A threonine lies in the middle of a helical face on FlaF, a bacterial flagellar protein, and all three helices of the starting 80-residue minibinder reach it. Every structure and binding effect described here is computed rather than measured.

Target sequence: MQEATDAYTKVGKITRTPRDLEASLLLKAASQLQSIKDNWGSESEKLEEALLYNRKLWTIFMSTITQADNPMPIDVKNNIASLGAFVLHQTLVVQNGPGTSDMLTSLISINRELAAGLHASAA

Starting binder: SAREVLREVVALVAQYFERRSGDPEEALEELLEFAEEVAELHVEIYAPDEDEDDREDVRLQVAAILEELAREYEEEVRAQ

The two are predicted to dock like this:
């Protein structure tokens, strides 16, 4: 049942707009980080994977705004660039030293705020 | 500029792999693998309806941009 459902879900994603999919991926990354924040210390092995996933997402967003044919409004591109630079730097800081759960809060908030903005643009 | 921001992105990711690995050759391999993984995810987000050949073309374009920036970063670090 799960395998058939997973296959059907992948086909269904073909019809979604990029804004909705982008938002859901940002929320997934935020959810992973939130779980680690809530279980700080016991889920440390998951932190590296969650940060890597968020890093991939933000690299993608930064890459898309550099393409000449990207139709996003300039204000959105500027916001993504500013937020992305911070996210990627903060992710490196968290990985490189002992941190507190508070260091994850900004990453979680930024992902949720961008996701909300993307949902509003999709409407 | 948008290209300069993306250069900063690649530099930050490169620094992560350099610190994790401690071996420059392994760090470069991981950075290139990361670029390929990003390109694959990009295609799933932005080209889900395209056929396999068109998806591959998009994937190669994205990977090439990131790999070009990775090579620029490597040259810059070597010059130091």
């Amino acid at each position: 049942m799960q395998e058939a459902t997973d296959a059907y879900t992948k086909v269904g994603k073909i019809t979604r707009t990029p804004r909705d999919l982008e938002a859901s991926l940002l929320l997934k990354a935020a959810s992973q980080l939130q779980s680690i924040k809530d279980n700080w210390g016991s889920e440390s092995e998951k932190l590296e994977e969650a940060l890597l996933y968020n890093r991939k997402l933000w690299t993608i967003f930064m890459s898309t705004i550099t393409q000449a044919d990207n139709p996003m409004p300039i204000d959105v591109k500027n916001n993504i660039a500013s937020l992305g630079a911070f996210v990627l730097h903060q992710t490196l800081v968290v990985q490189n030293g002992p941190g507190t759960s508070d260091m994850l809060t900004s990453l979680i908030s930024i992902n949720r705020e961008l996701a909300a903005g993307l949902h509003a643009s999709a409407a | 500029s948008a290209r300069e921001v993306l250069r900063e992105v690649v530099a930050l990711v490169a620094q992560y792999f350099e610190r994790r690995s401690g071996d420059p050759e392994e760090a470069l391999e991981e950075l290139l693998e990361f670029a390929e993984e990003v390109a694959e995810l990009h295609v799933e987000i932005y080209a889900p309806d395209e056929d396999e050949d068109d998806r591959e073309d998009v994937r190669l374009q994205v990977a090439a941009i990131l790999e070009e920036l990775a090579r620029e970063y490597e040259e810059e670090v070597r010059a130091q």

## Position 16

Q: If the Y16F mutant were built, would it beat the starting design?

A: Probably not; predicted binding falls far short. Binder Tyr16, on helix 1, hydrogen-bonds to target Glu48 and lies against Arg55 and Gln95. Phenylalanine lacks the hydroxyl, which may matter in this setting, but the mutant has no reliable pose to inspect.

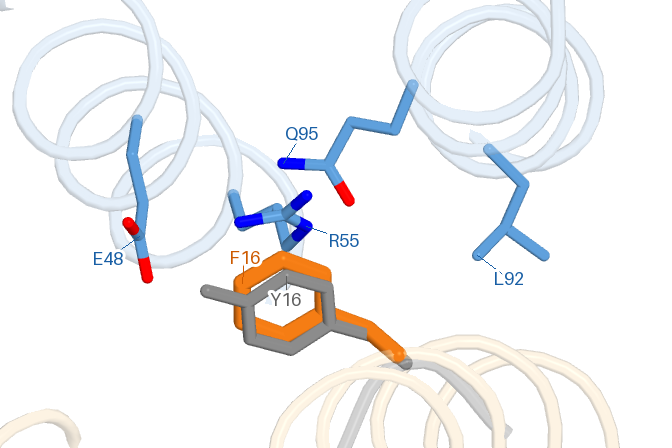
Y16F near Glu48, Arg55, Leu92 and Gln95, with the old side chain gray, the new one orange and target residues blue. Here and below, any dashes link polar atoms that lie close in one sampled model; the description keeps to bonds found in a majority of the models.

## Position 34

Q: Does F34Y undermine what the starting design does well?

A: No, it builds on it, improving predicted binding. On helix 2, the ring keeps its contacts with target Leu52, Arg55, Lys56 and Thr59 and adds hydrogen bonds to Thr59 and the Arg55 backbone. The hydroxyl probably anchors a ring that already fits. This mutant becomes the running best.

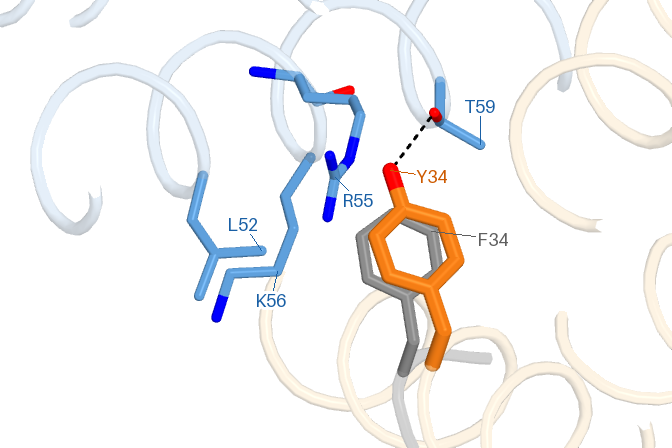
F34Y with target Leu52, Arg55, Lys56 and Thr59.

## Positions 2 and 41

Q: Which direction does predicted binding move with A2G and L41M?

A: Sharply upward. Binder Leu41, on helix 2, touched only target Ile60; the longer, flexible methionine also reaches Tyr53, Lys56 and Leu57. Near the start of helix 1, Ala2 rested on target Ile65, whereas glycine just grazes Thr66. Methionine's wider coverage is a plausible cause, though neither substitution is tested alone. Both are carried forward.

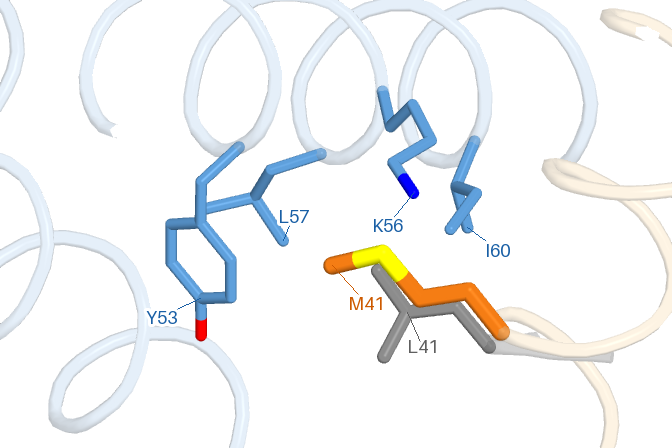
L41M with target Tyr53, Lys56, Leu57 and Ile60.

## Positions 6 and 41

Q: Would a mutant carrying L6P and M41Q outdo the running best?

A: Probably not; it is predicted to be far weaker, with no dependable pose. Binder Leu6 covered target Met62, Ser63 and Thr66, and proline tends to disrupt helices. Glutamine brings a polar amide to Met41's largely hydrophobic patch. Either could be responsible.

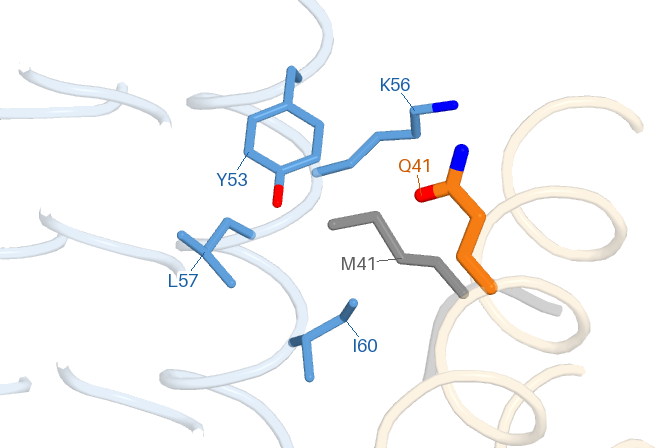
M41Q, overlaid on the earlier design's pose, with target Tyr53, Lys56, Leu57 and Ile60.

## Position 9

Q: Does V9L erode the running best's modelled grip?

A: Yes, severely. Binder Val9, on helix 1, sits against target Met62 and Leu88. Leucine keeps both and adds Thr59, while binder Leu6 loses target Thr66. The extra bulk may displace the helix, though the contacts hardly explain so large a drop.

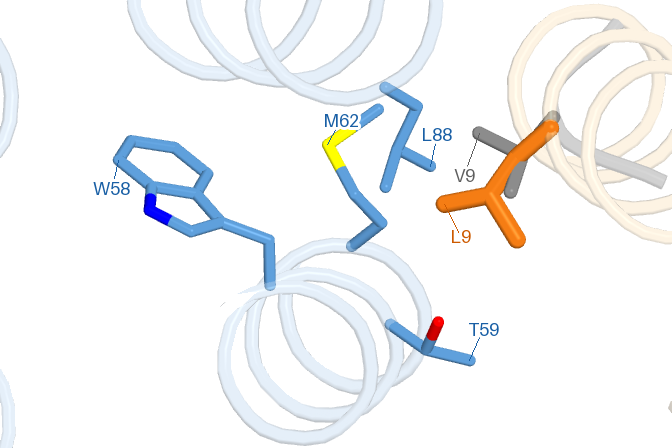
V9L with target Trp58, Thr59, Met62 and Leu88.

## Position 34

Q: Where does Y34H take predicted binding?

A: Steeply downward. Binder Tyr34 lay along target Arg55, Lys56 and Thr59 while hydrogen-bonding to Thr59 and the Arg55 backbone. Histidine can hydrogen-bond too, but is probably too short to do both jobs. No convincing pose emerges.

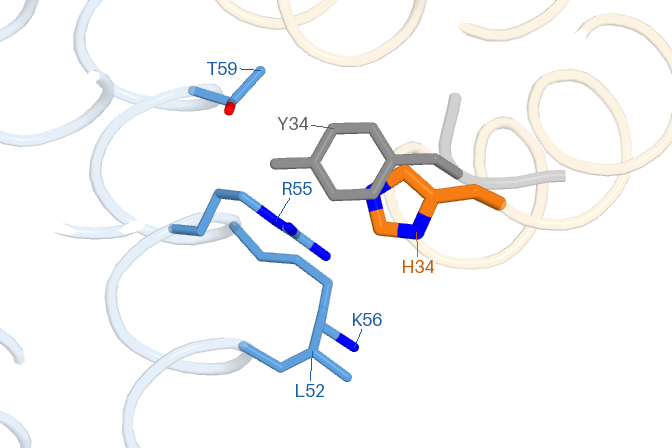
Y34H, overlaid on the earlier design's pose, with target Leu52, Arg55, Lys56 and Thr59.

## Positions 8 and 34

Q: Assuming E8Y and Y34W were made together, would they beat the running best?

A: Probably not; expected binding is much poorer, and the pose is uncertain. Binder Glu8, on helix 1, only brushed target Ala85. Tryptophan replaces Tyr34 with a broader ring lacking the hydroxyl that suits target Arg55 and Thr59. That looks costly, but E8Y may contribute.

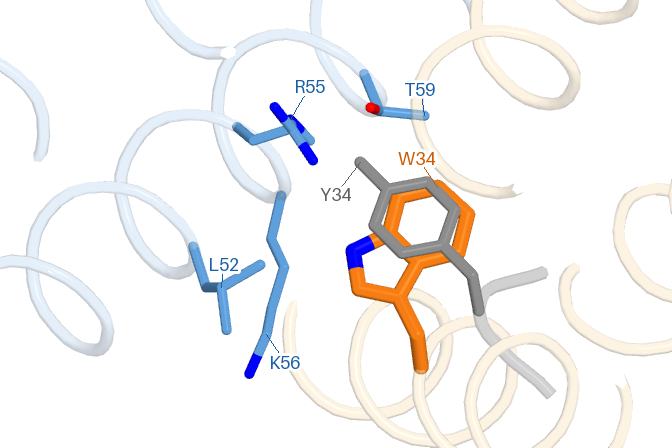
Y34W with target Leu52, Arg55, Lys56 and Thr59.

## Positions 17 and 48

Q: Do F17Y and P48G undermine the running best?

A: No, the mutant keeps pace in the prediction. Either ring at binder position 17 merely skims target Arg55, and binder position 48, in a loop, makes no lasting target contact as proline or glycine. Both seem peripheral, and neither substitution is kept.

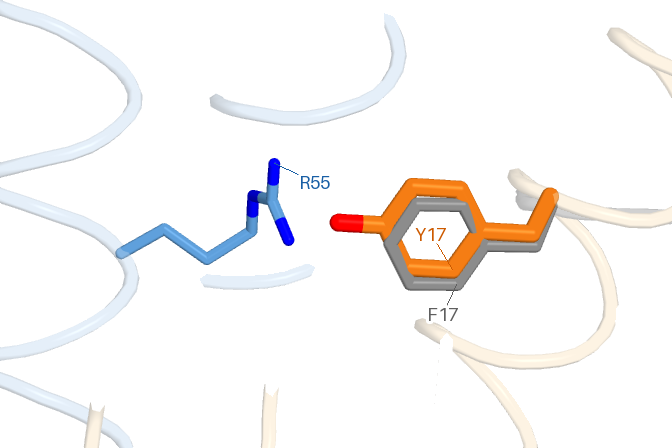
F17Y beside target Arg55.

## Positions 13 and 16

Q: Which way does computed binding go with V13L and Y16F?

A: Upward. Binder Val13 scarcely reached target Arg55 and Leu92; leucine settles against both. Binder Tyr16 by now lies on target Leu92, Gln95 and Asn96 without its Glu48 hydrogen bond, and phenylalanine preserves those contacts. The hydroxyl may have become dispensable, which would explain the contrast with Y16F in the starting design. Leucine's reach probably helps, but the gain belongs to the pair, and both join the running best.

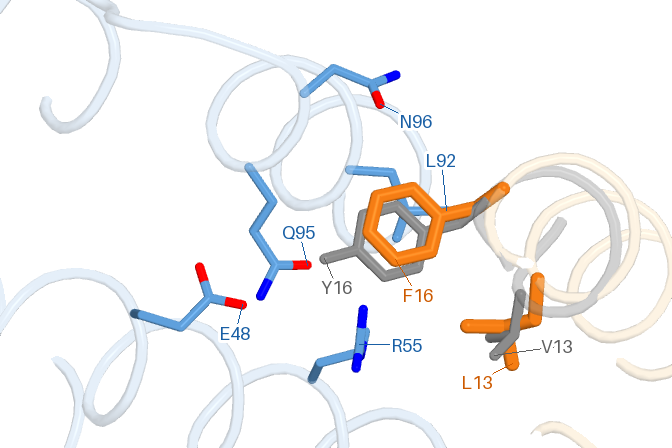
V13L and Y16F with target Glu48, Arg55, Leu92, Gln95 and Asn96.

## Position 16

Q: If F16H were built, would it bind better than the running best?

A: Probably not; they are predicted to be even. Binder Phe16 rested on target Leu92, Gln95 and Asn96. Histidine keeps Leu92 and hydrogen-bonds to Asn96, apparently offsetting the lost packing. Phe16 stays.

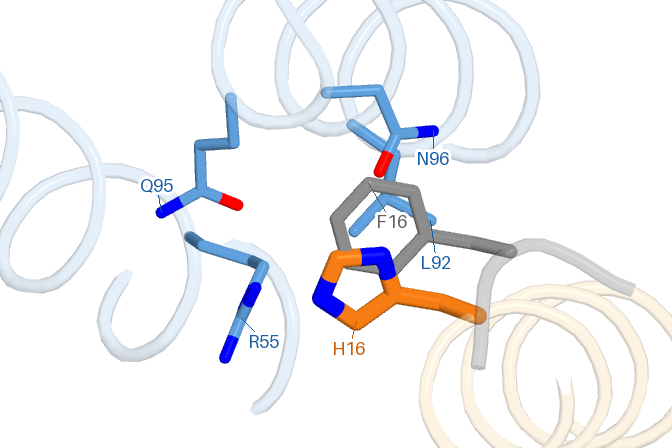
F16H with target Arg55, Leu92, Gln95 and Asn96.

## Positions 20 and 38

Q: Do R20I and V38F weaken the running best's predicted binding?

A: Yes, greatly, leaving no trustworthy pose. Binder Arg20 had only marginal contact with target Glu48, while Val38, on helix 2, nestled among target Lys56, Thr59 and Ile60. A phenyl ring may overfill that space, though losing the arginine could also matter.

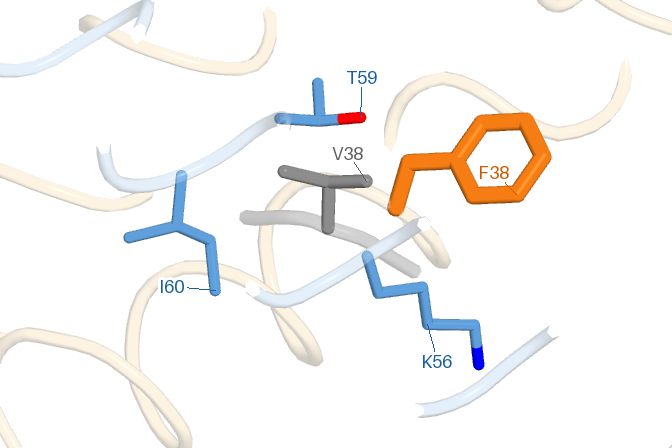
V38F, overlaid on the earlier design's pose, with target Lys56, Thr59 and Ile60.

## Position 37

Q: Which direction does modelled binding move with E37N?

A: Downward. Binder Glu37, on helix 2, lies against target Lys56 and forms a salt bridge with it. Shorter, neutral asparagine hardly reaches the lysine, so the lost charge pairing and packing likely explain the decline.

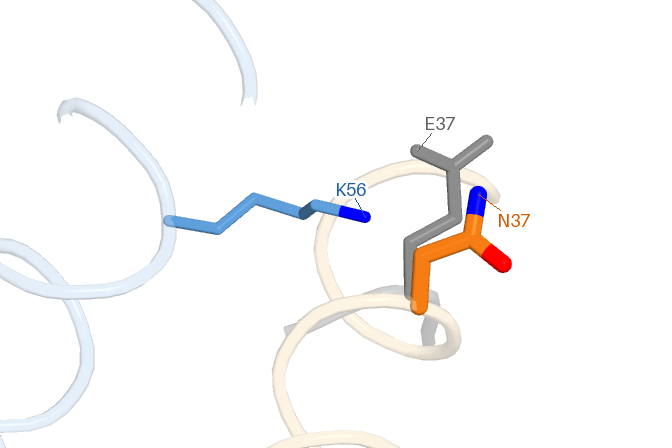
E37N beside target Lys56.

## Position 34

Q: Would the Y34L mutant surpass the running best?

A: Probably not; it trails far behind in the prediction and finds no reliable pose. Leucine offers neither Tyr34's flat ring against target Arg55 and Lys56 nor its hydroxyl for Thr59. Hydrophobicity alone appears insufficient here.

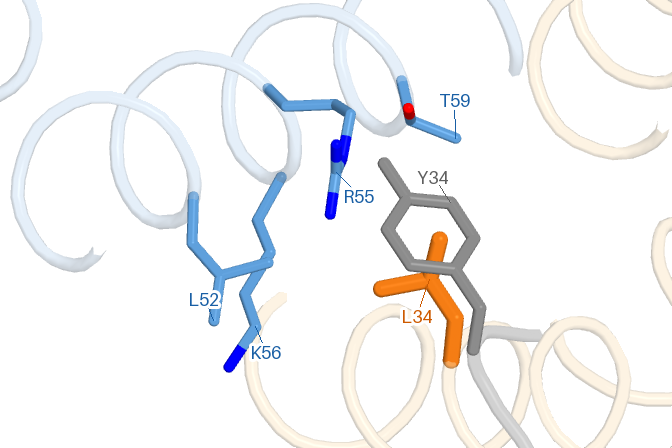
Y34L with target Leu52, Arg55, Lys56 and Thr59.

## Position 6

Q: Does L6Q undercut what the running best does well?

A: Yes, predicted binding weakens. Binder Leu6 spanned target Met62, Ser63 and Thr66. Glutamine hydrogen-bonds to Ser63 but lets go of the other two. The polar bond seems a poor exchange for that nonpolar coverage.

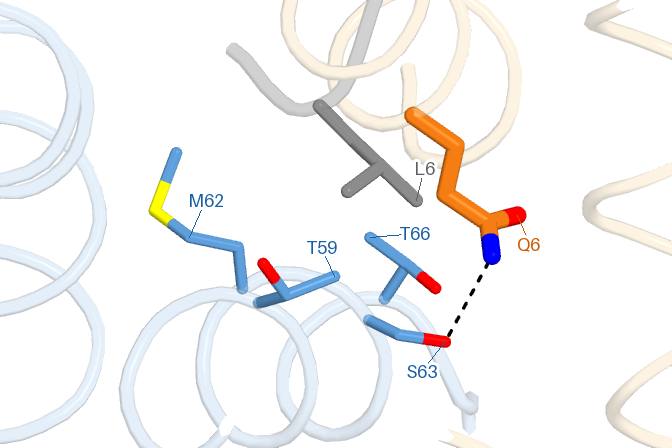
L6Q with target Thr59, Met62, Ser63 and Thr66.

## Positions 2 and 13

Q: Where does expected binding go with G2S and L13Y?

A: Far downward. Unlike Gly2, binder Ser2 sits firmly against target Ile65 and Thr66 and hydrogen-bonds to the Ile65 backbone. Tyr13 touches target Arg55 and Leu92 as leucine did, while binder Phe16 loses target Gln95. Crowding by the larger ring is conceivable, but the contacts do not settle the cause.

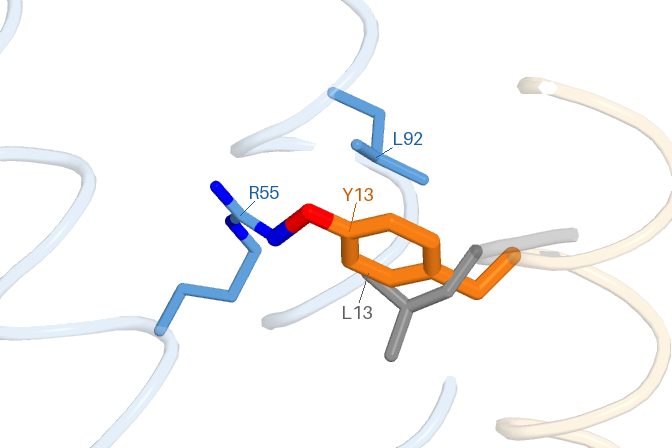
L13Y with target Arg55 and Leu92.

## Positions 19 and 38

Q: Assuming R19F and V38I were combined, would the mutant beat the running best?

A: Probably not; it is predicted to fall well short. Binder position 19 only grazes target Asn96 with either side chain. Ile38 retains valine's contacts with target Lys56, Thr59 and Ile60, but binder Tyr34 loses its hydrogen bond to the Arg55 backbone. The extra carbon may nudge helix 2, although R19F cannot be excluded.

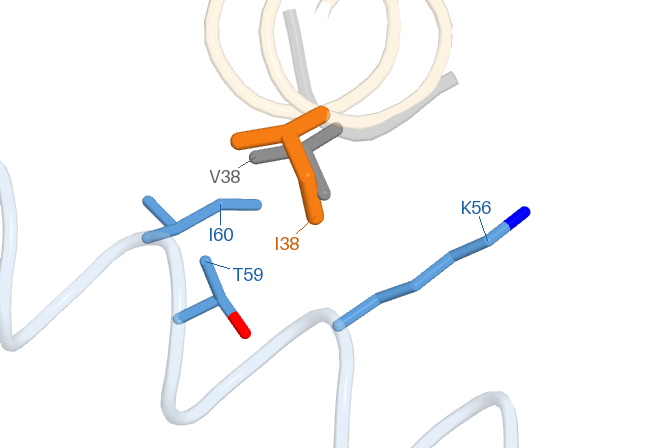
V38I with target Lys56, Thr59 and Ile60.

## What FlaF wants from a binder

The best design overall carries A2G, V13L, Y16F, F34Y and L41M. It is predicted to bind far better than the starting design, with a confidently modelled interface.

Final binder: SGREVLREVVALLAQFFERRSGDPEEALEELLEYAEEVAEMHVEIYAPDEDEDDREDVRLQVAAILEELAREYEEEVRAQ

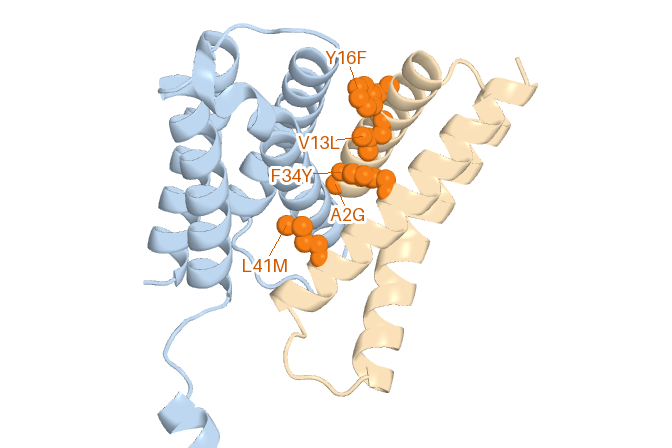
The final complex, with the target pale blue, the binder pale orange and side chains that differ from the start as orange spheres.

On binder helix 2, the predictions favor tyrosine at 34, hydrogen-bonding to target Thr59 and the Arg55 backbone, and glutamate at 37, paired with Lys56. They also favor a compact valine at 38 and methionine at 41, reaching across target Tyr53, Leu57 and Ile60, though the evidence for these comes from paired substitutions. Binder His42, Ile45, Tyr46 and Leu66 add contacts but remain untested.

On helix 1, the predictions favor hydrophobic side chains of the right size: leucine at 6 and valine at 9 around target Met62, and leucine at 13 against Arg55 and Leu92. In that setting, phenylalanine and histidine serve equally at 16, beside target Leu92 and Asn96.

They disfavor histidine or leucine at binder position 34, asparagine at 37, glutamine at 6 and leucine at 9. Proline at 6, glutamine at 41, tryptophan at 34, tyrosine at 13 and larger residues at 38 are suspect, each having appeared only alongside another substitution.